# Fitting a nanobody to the loops of a chagasin-like domain

A surface built largely from loops rich in glycine and threonine gives a binder few large side chains to hold. It offers exposed backbone, small polar groups and scattered hydrophobic patches, so hydrogen bonding and close packing have to be reconciled in little space. That is the problem posed by this site on a proteinase inhibitor I42 chagasin domain-containing protein from Pseudomonadota.

Target sequence: MIQDVPKGASTVDAEIGRTLEFALPGGGTTGYRWEARPADGVEVKRLPARPAAAFGSAAPDIFQVTPQRAGDIRLQLELRAPWQAQSAETRVVTLRTR

Starting nanobody (VHH): QVQLVESGGGLVQAGGSLRLSCAASGSISSFNQMGWYRQAPGKQRELVAVILRDGSTYYADSVEGRSTISSDNAKNTVYLQLSSLKPEDTAVYYCNAVRLLTDSPLDYLAYWGQGTQVTVSS

Computed backbone of the complex, before any changes:
């Protein structure tokens, strides 16, 4: 089940070994893409880019996230382009993992 | 509404050069960025080069050192000079222009040309 990641900080209930899928609004052809910062206790995989689903819109960036330990795990997602050193936007998801 | 028309593609021997042109129907100084993408058969479209409104440029690793992007605001045209061409550069090359609607790069209008074929023979 794919969940949208809201702006800013949010919290999601999670279970060890159970993969969650997160969607973020894609940058389309602007060169901007979401990146996940490495984090201990969680496996994160960005799915390959897909064609846009609708005319005039960018396909979302999809992440598969599998927690590997119990407790709160901070997942930081950053919107970046290759020509910028700083992220344009950051969203944080706290996984409350049991 | 902006139209982008690419030209300059063709068949070239490995080691050769081509200059691609992208003519816009309106002022290119109004865009936040313009760039070139390419798509080889069976592959996803990939970024080649970008030029920003302030004139700064970015190149994908695969073409850095072998390409130059430039603009001529008076002619409303963006160019991509490709040199030392390799068979793996074979692709349809697309011109792209982006206008940001807000400070967020997620809030934009994008314009694409029809593409121009570049074929590099081995």
């Amino acid at each position: 089940m794919i969940q949208d990641v809201p702006k800013g900080a949010s919290t999601v209930d999670a279970e060890i070994g159970r993969t969650l899928e997160f969607a973020l609004p894609g940058g389309g052809t602007t060169g901007y893409r979401w990146e996940a910062r490495p984090a201990d206790g969680v496996e994160v995989k960005r799915l390959p880019a897909r064609p846009a689903a609708a005319f005039g819109s960018a396909a979302p960036d999809i992440f598969q996230v599998t927690p590997q330990r119990a407790g709160d795990i901070r997942l930081q997602l950053e919107l970046r382009a290759p020509w910028q050193a700083q992220s344009a936007e950051t969203r944080v998801v706290t996984l409350r993992t049991r | 509404q902006v139209q982008l028309v690419e030209s300059g593609g063709g068949l070239v021997q490995a080691g050769g050069s081509l200059r691609l042109s992208c003519a816009a129907s309106g002022s290119i100084s109004s865009f936040n960025q313009m760039g070139w993408y390419r798509q080889a058969p069976g592959k996803q479209r990939e970024l080649v080069a970008v030029i920003l409104r302030d004139g700064s440029t970015y190149y994908a690793d695969s073409v850095e050192g072998r390409s130059t992007i430039s603009s001529d605001n008076a002619k409303n045209t963006v160019y991509l000079q490709l040199s030392s061409l390799k068979p793996e550069d074979t692709a349809v090359y697309y011109c792209n222009a982006v206008r940001l609607l807000t400070d967020s790069p997620l809030d934009y209008l994008a314009y694409w040309g029809q593409g121009t074929q570049v074929t590099v023979s081995s």

All structures and binding effects here are computed, and only experiments could confirm them. Numbering runs sequentially along each chain rather than by an antibody scheme. Every change is in the binder, and each candidate is built from and compared with the incumbent, the best design so far.

## Y58V

Y58, in the binder's CDR2, lies against the target's P82 and W83. Due to Y58V, the predicted interaction is undermined. The candidate has no reliable placement, so its contacts cannot be read. Valine probably lacks the reach and flat face to cover those rings. The starting design remains the incumbent.

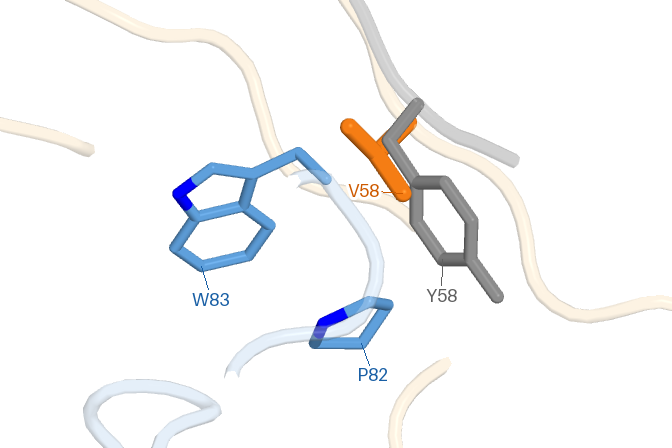
Y58V beside target P82 and W83, with the old side chain gray, the new one orange and target residues blue. In every panel, a dashed line is a polar contact in that particular model; the text follows the consensus of the predictions, so the two can differ.

## P105L and L106Q

In CDR3, P105 touches the target's Y32, L79 and A88, while L106 touches P25 and L79. The P105L/L106Q variant, modelled with the target, is seemingly a weaker binder and is dropped. Its position is uncertain. Freeing the proline's backbone or putting an amide on a hydrophobic patch could each be responsible.

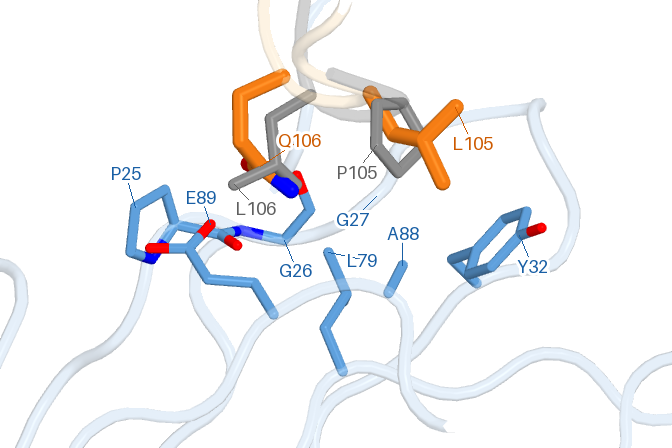
P105L and L106Q near target P25, Y32, L79 and A88.

## Y108L

CDR3's Y108 rests on the target's G27 and T30 and hydrogen-bonds to the G27 backbone. With Y108L, the predicted association deteriorates, so tyrosine stays. No dependable arrangement emerges. Glycine leaves the target's backbone open to a flat ring, which branched leucine may imitate poorly.

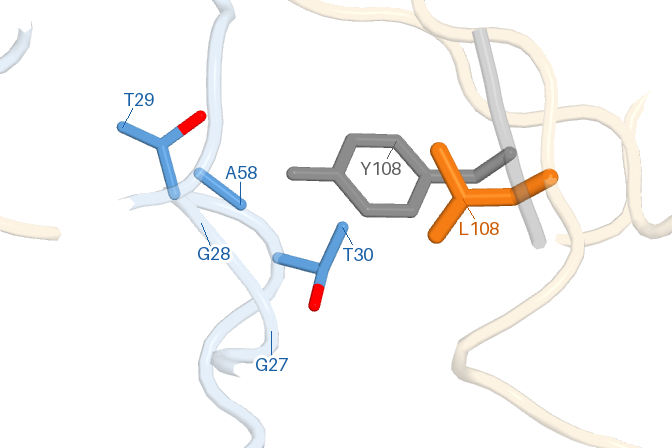
Y108L beside target G27 through T30.

## V50L and L106F

V50, in CDR2, touches the target's W83, and L106 sits on P25 and L79. Together, V50L and L106F seem to diminish predicted affinity, and neither is kept. The complex is too uncertain to interpret. Both changes add bulk at existing contacts, so crowding is possible at either.

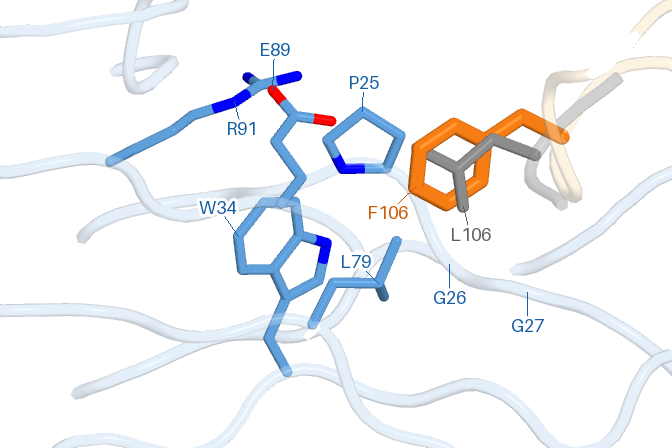
L106F near target P25, W34 and L79.

## P105L and Y108W

This candidate replaces the proline on the target's Y32, L79 and A88 and the tyrosine on G27 and T30. Due to P105L and Y108W, the modelled interaction is weakened, and the incumbent stands. Without a trustworthy structure, I cannot separate a looser CDR3 from an oversized indole as the cause.

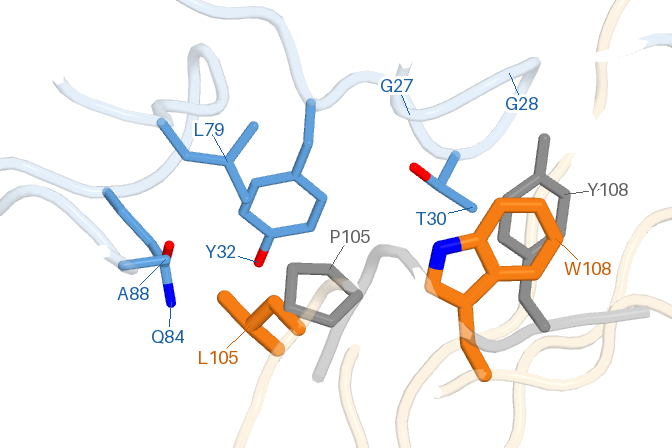
P105L and Y108W near target G27, T30, Y32 and L79.

## L106F

Here only the leucine against the target's P25 and L79 changes. The L106F variant is predicted to be a weaker binder and is set aside. It also finds no convincing placement. Phenylalanine here is thus unfavorable even without V50L, perhaps because this patch accommodates leucine's shape better than a rigid ring.

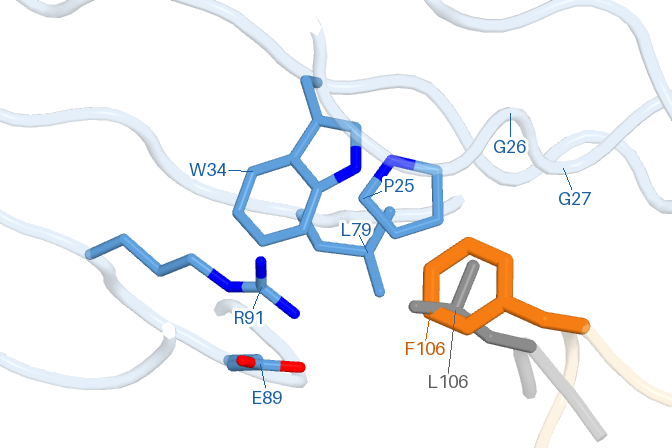
L106F among target P25, W34, L79, E89 and R91.

## N96D and Y108F

CDR3's N96 hydrogen-bonds to the target's T29, and Y108 to the backbone of G27. With N96D and Y108F, the predicted association improves, making this the incumbent.

D96 keeps the bond to T29. F108 still covers G27 and T30 but has no hydrogen bond, and the binder's Q33 loses contact with W83. A carboxylate may accept threonine's hydroxyl hydrogen more readily, and the tyrosine hydroxyl appears dispensable, but the gain belongs to the pair.

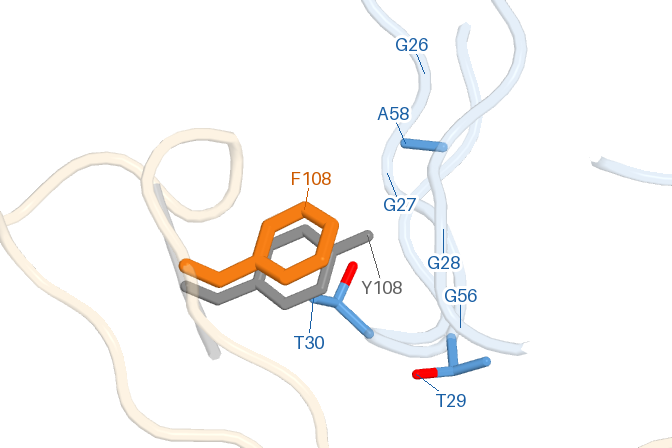
Y108F beside target G27, G28, T29 and T30.

## L100F

L100, in CDR3, makes no consistent contact with the target. L100F seems to enhance predicted affinity greatly and is carried forward.

F100 reaches the target's T30 and Y32, plausibly filling unused space with a ring that suits both a threonine methyl and an aromatic neighbor. Other contacts shift too. The binder's Y37 gains a hydrogen bond to the G31 backbone and contact with F55, Q33 trades its packing on T30 for W83, and W112 leaves T29.

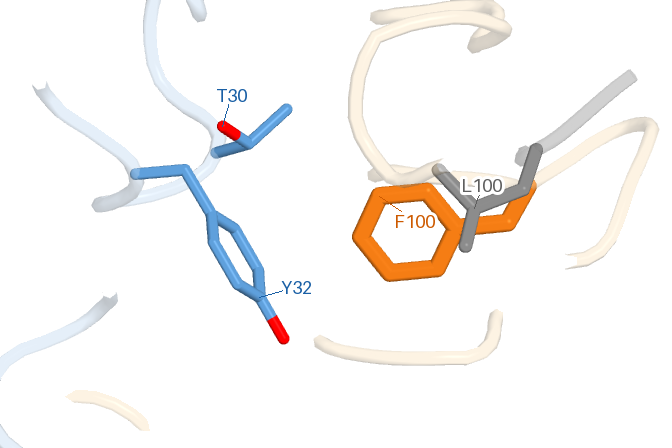
L100F beside target T30 and Y32.

## F108L

The incumbent's F108 lies over the target's G27 and T30. Due to F108L, the computed interaction is severely undermined, and phenylalanine stays. L108 only grazes T30, while in the framework Y37 loses G31 and F55, and Q44 loses P48. As with Y108L, the likely problem is the missing flat surface against the glycine-rich loop.

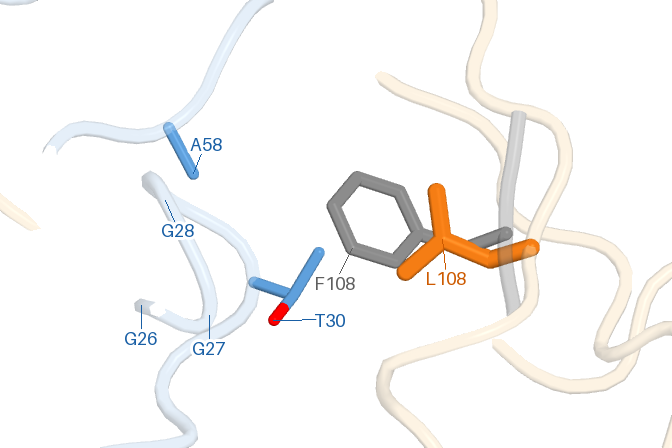
F108L near target G27, G28 and T30.

## V98H and F100M

CDR3's V98 touches the target's T30, and F100 spans T30 and Y32. The V98H/F100M variant, as modelled, is a much weaker binder and is discarded.

H98 touches T29 and T30 and hydrogen-bonds to T29, but M100 finds no lasting contact. Framework R45 also loses its bonds to the G28 and S57 backbone. Losing the ring at 100 would fit the L100F result, though histidine may contribute.

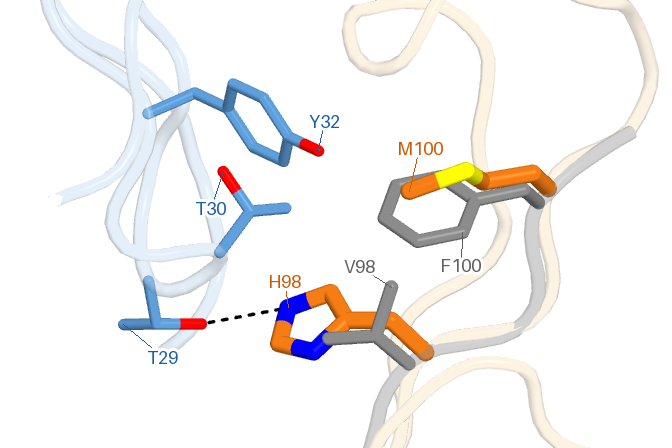
V98H and F100M near target T29, T30 and Y32.

## Q33I and P105R

Q33, in CDR1, hydrogen-bonds to the target's T30 backbone and touches W83, while P105 meets Y32, L79 and A88. With Q33I and P105R, the modelled association improves, and both enter the incumbent.

I33 keeps W83 without the hydrogen bond. R105 keeps Y32 and A88 but not L79, and the binder's R45 gains contact with T29. Isoleucine may be a better nonpolar partner for the indole, and arginine can lie along a tyrosine ring, but neither change is isolated.

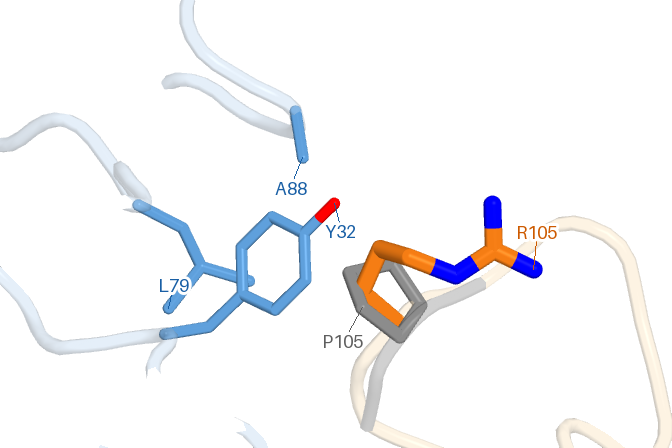
P105R near target Y32, L79 and A88.

## Y58F and V98G

Y58 covers the target's P82 and W83, and V98 rests on T30. Y58F with V98G seems to diminish predicted affinity sharply, so the incumbent is unchanged.

F58 retains the tyrosine's partners, whereas G98 no longer holds T30, and framework contacts with F55, P48 and G28 are lost. I suspect a gap where valine was, although the missing hydroxyl cannot be cleared.

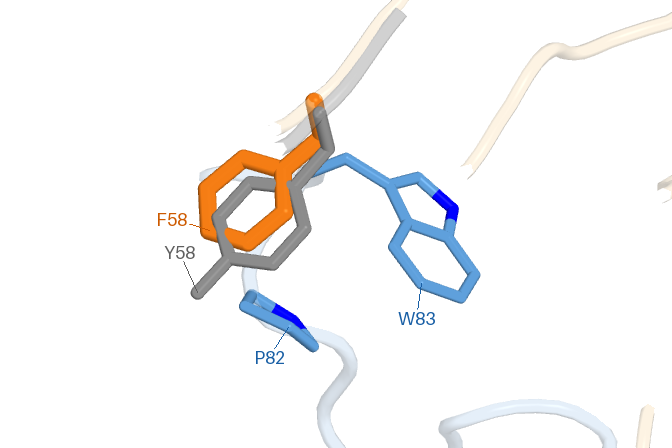
Y58F beside target P82 and W83.

## I33A and F108W

I33 leans on the target's W83, and F108 on G27 and T30. Due to I33A and F108W, the predicted interaction is greatly weakened, and both are rejected.

A33 falls out of contact. W108 spreads onto G28 and A58 as well, but the binder's R45 loses its packing and hydrogen bond at G28. The indole may be competing for that space, alanine may be too short, or both.

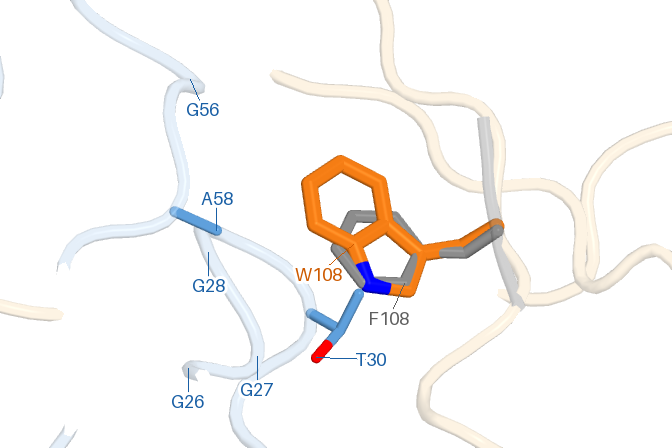
F108W near target G27, G28, T30 and A58.

## V98N and F108I

V98 and F108 both touch the target's T30, with F108 also covering G27. The V98N/F108I variant is computed to be a far weaker binder and goes no further.

N98 adds a hydrogen bond to T29, and I108 keeps the same partners, yet R45 loses its packing on G28 and T29 and its bond to S57. Either a polar group at 98 or an aliphatic one at 108 may seat the loop less well.

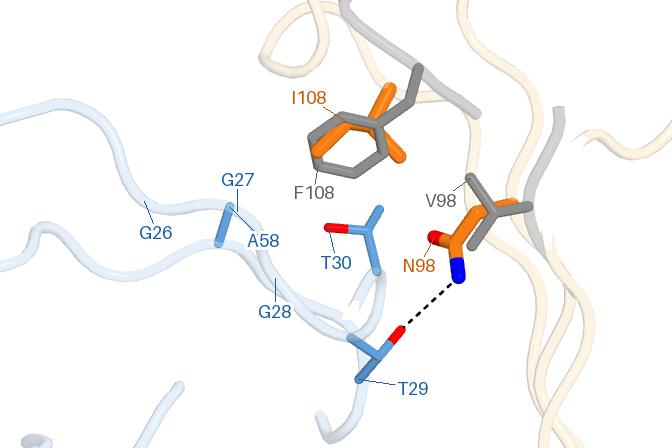
V98N and F108I near target G27, T29 and T30.

## L52Y

L52, in CDR2, is part of the group surrounding the target's W83. With L52Y, the predicted association deteriorates markedly, and leucine is retained. Y52 touches and hydrogen-bonds to W83, but I33 loses that tryptophan and Y37 loses G31 and F55. The larger ring probably gains its own contact at its neighbors' expense.

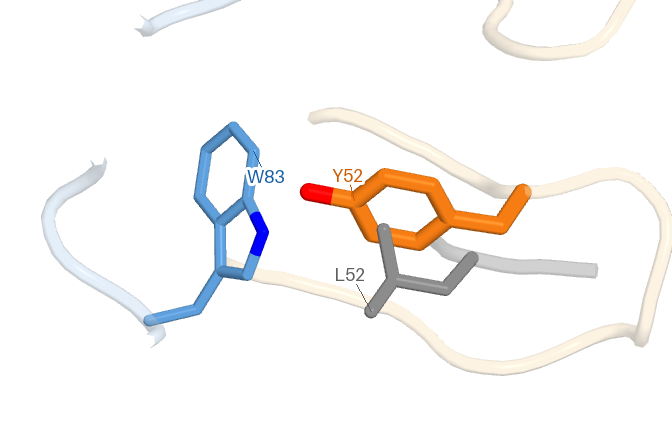
L52Y beside target W83.

## F100Y

F100 sits against the target's T30 and Y32. F100Y seems to diminish computed affinity substantially and is not adopted. Y100 only brushes those residues, and R45 loses its packing on G28 and its backbone bonds to F55 and S57. The added hydroxyl may lack room or a partner, keeping the ring from settling.

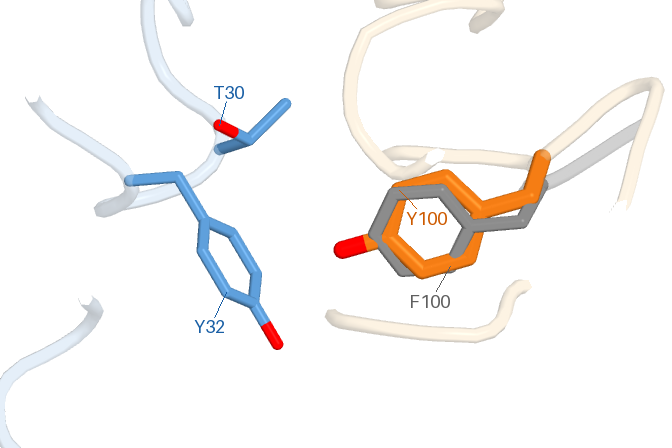
F100Y beside target T30 and Y32.

## D96N and R105P

In the incumbent, D96 packs against the target's T29, and R105 against Y32 and A88. Due to D96N and R105P, which restore the starting residues, the modelled interaction is badly undermined, so the incumbent holds.

P105 recovers L79, but N96 has no stable contact, Y37 loses F55, and Q44 loses P48 and A49. At least one of the aspartate and arginine appears to matter, though this candidate cannot say which.

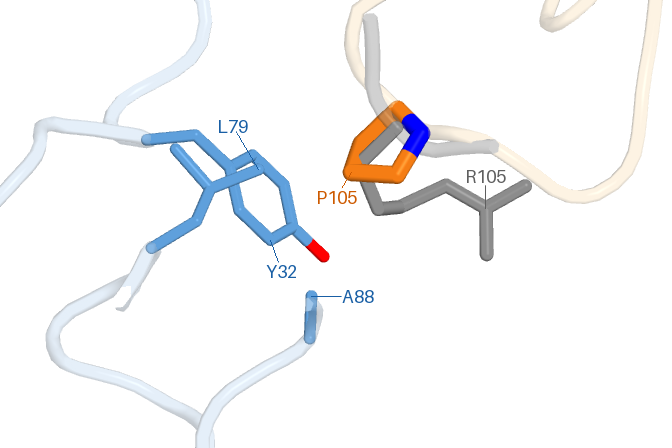
R105P near target Y32, L79 and A88.

## L106Y

L106 still occupies the patch formed by the target's P25 and L79. The L106Y variant is predicted to be a much weaker binder and is dropped.

Y106 keeps those partners, reaches W34 and E89, and hydrogen-bonds to E89 and R91. Meanwhile, framework contacts with F55, P48 and G28 disappear. In keeping with L106F, accommodating a ring here may shift the whole nanobody, at a cost the new bonds do not repay.

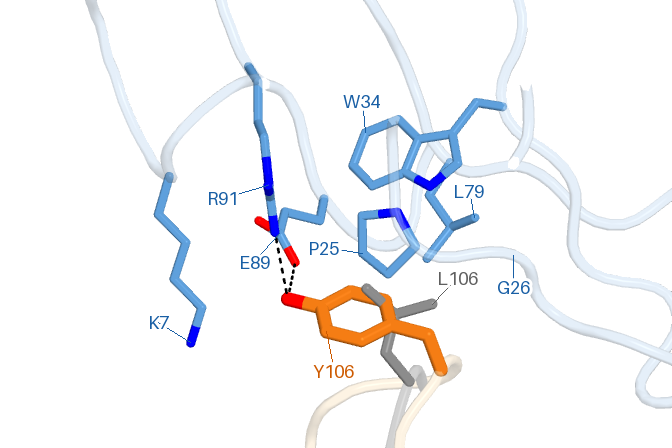
L106Y among target P25, W34, L79, E89 and R91.

## I33F

I33 contacts the target's W83. With I33F, the predicted association deteriorates, and isoleucine stays. F33 keeps W83 and adds T30, while R105 gains a hydrogen bond to Y32. These contacts do not explain the decline.

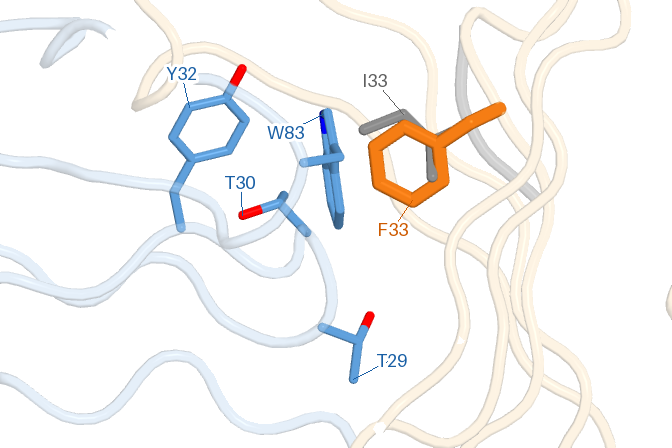
I33F near target T30 and W83.

## The final design

The best design overall is the Q33I/P105R candidate, which also carries N96D, L100F and Y108F. It is predicted to bind far better than the start, with a confidently modelled interface.

Final sequence: QVQLVESGGGLVQAGGSLRLSCAASGSISSFNIMGWYRQAPGKQRELVAVILRDGSTYYADSVEGRSTISSDNAKNTVYLQLSSLKPEDTAVYYCDAVRFLTDSRLDFLAYWGQGTQVTVSS

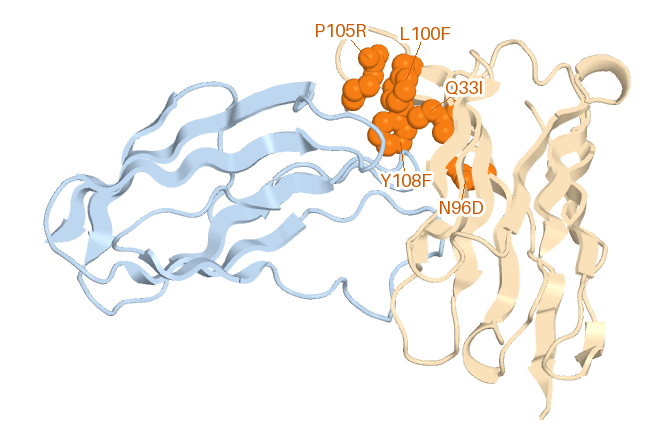
The final complex, with the target pale blue, the binder pale orange and side chains that differ from the start as orange spheres.

## What this target wants

The predictions favor close, mostly nonpolar coverage of the target's G27–Y32 loop. Binder F100, on T30 and Y32, is the clearest single gain, and neither leucine nor tyrosine matches it. Position 108 also does best with phenylalanine, lying over G27 and T30. Compact V98 touches T30 and D96 meets T29, although both were varied only alongside other changes.

Around the target's P82 and W83, the models favor a ring at binder position 58 and modest aliphatic side chains at 33, 50 and 52. The P25/L79 patch suits leucine at 106, and R105 lies on Y32 and A88, with its benefit unseparated from that of I33.

The framework, never varied here, supplies the backbone hydrogen bonds: Y37 to the target's T29 and G31, and R45 to G28, F55 and S57. Both also pack against F55, as do Y94 and W112, while Q44 meets P48 and A49.

The predictions argue against the larger rings tried at 33, 52 and 106, a hydroxyl at 100, and removing the ring at 58 or 108. Above all, they discourage gaining a local hydrogen bond while framework contacts fall away, a trade that repeatedly accompanies much weaker modelled binding.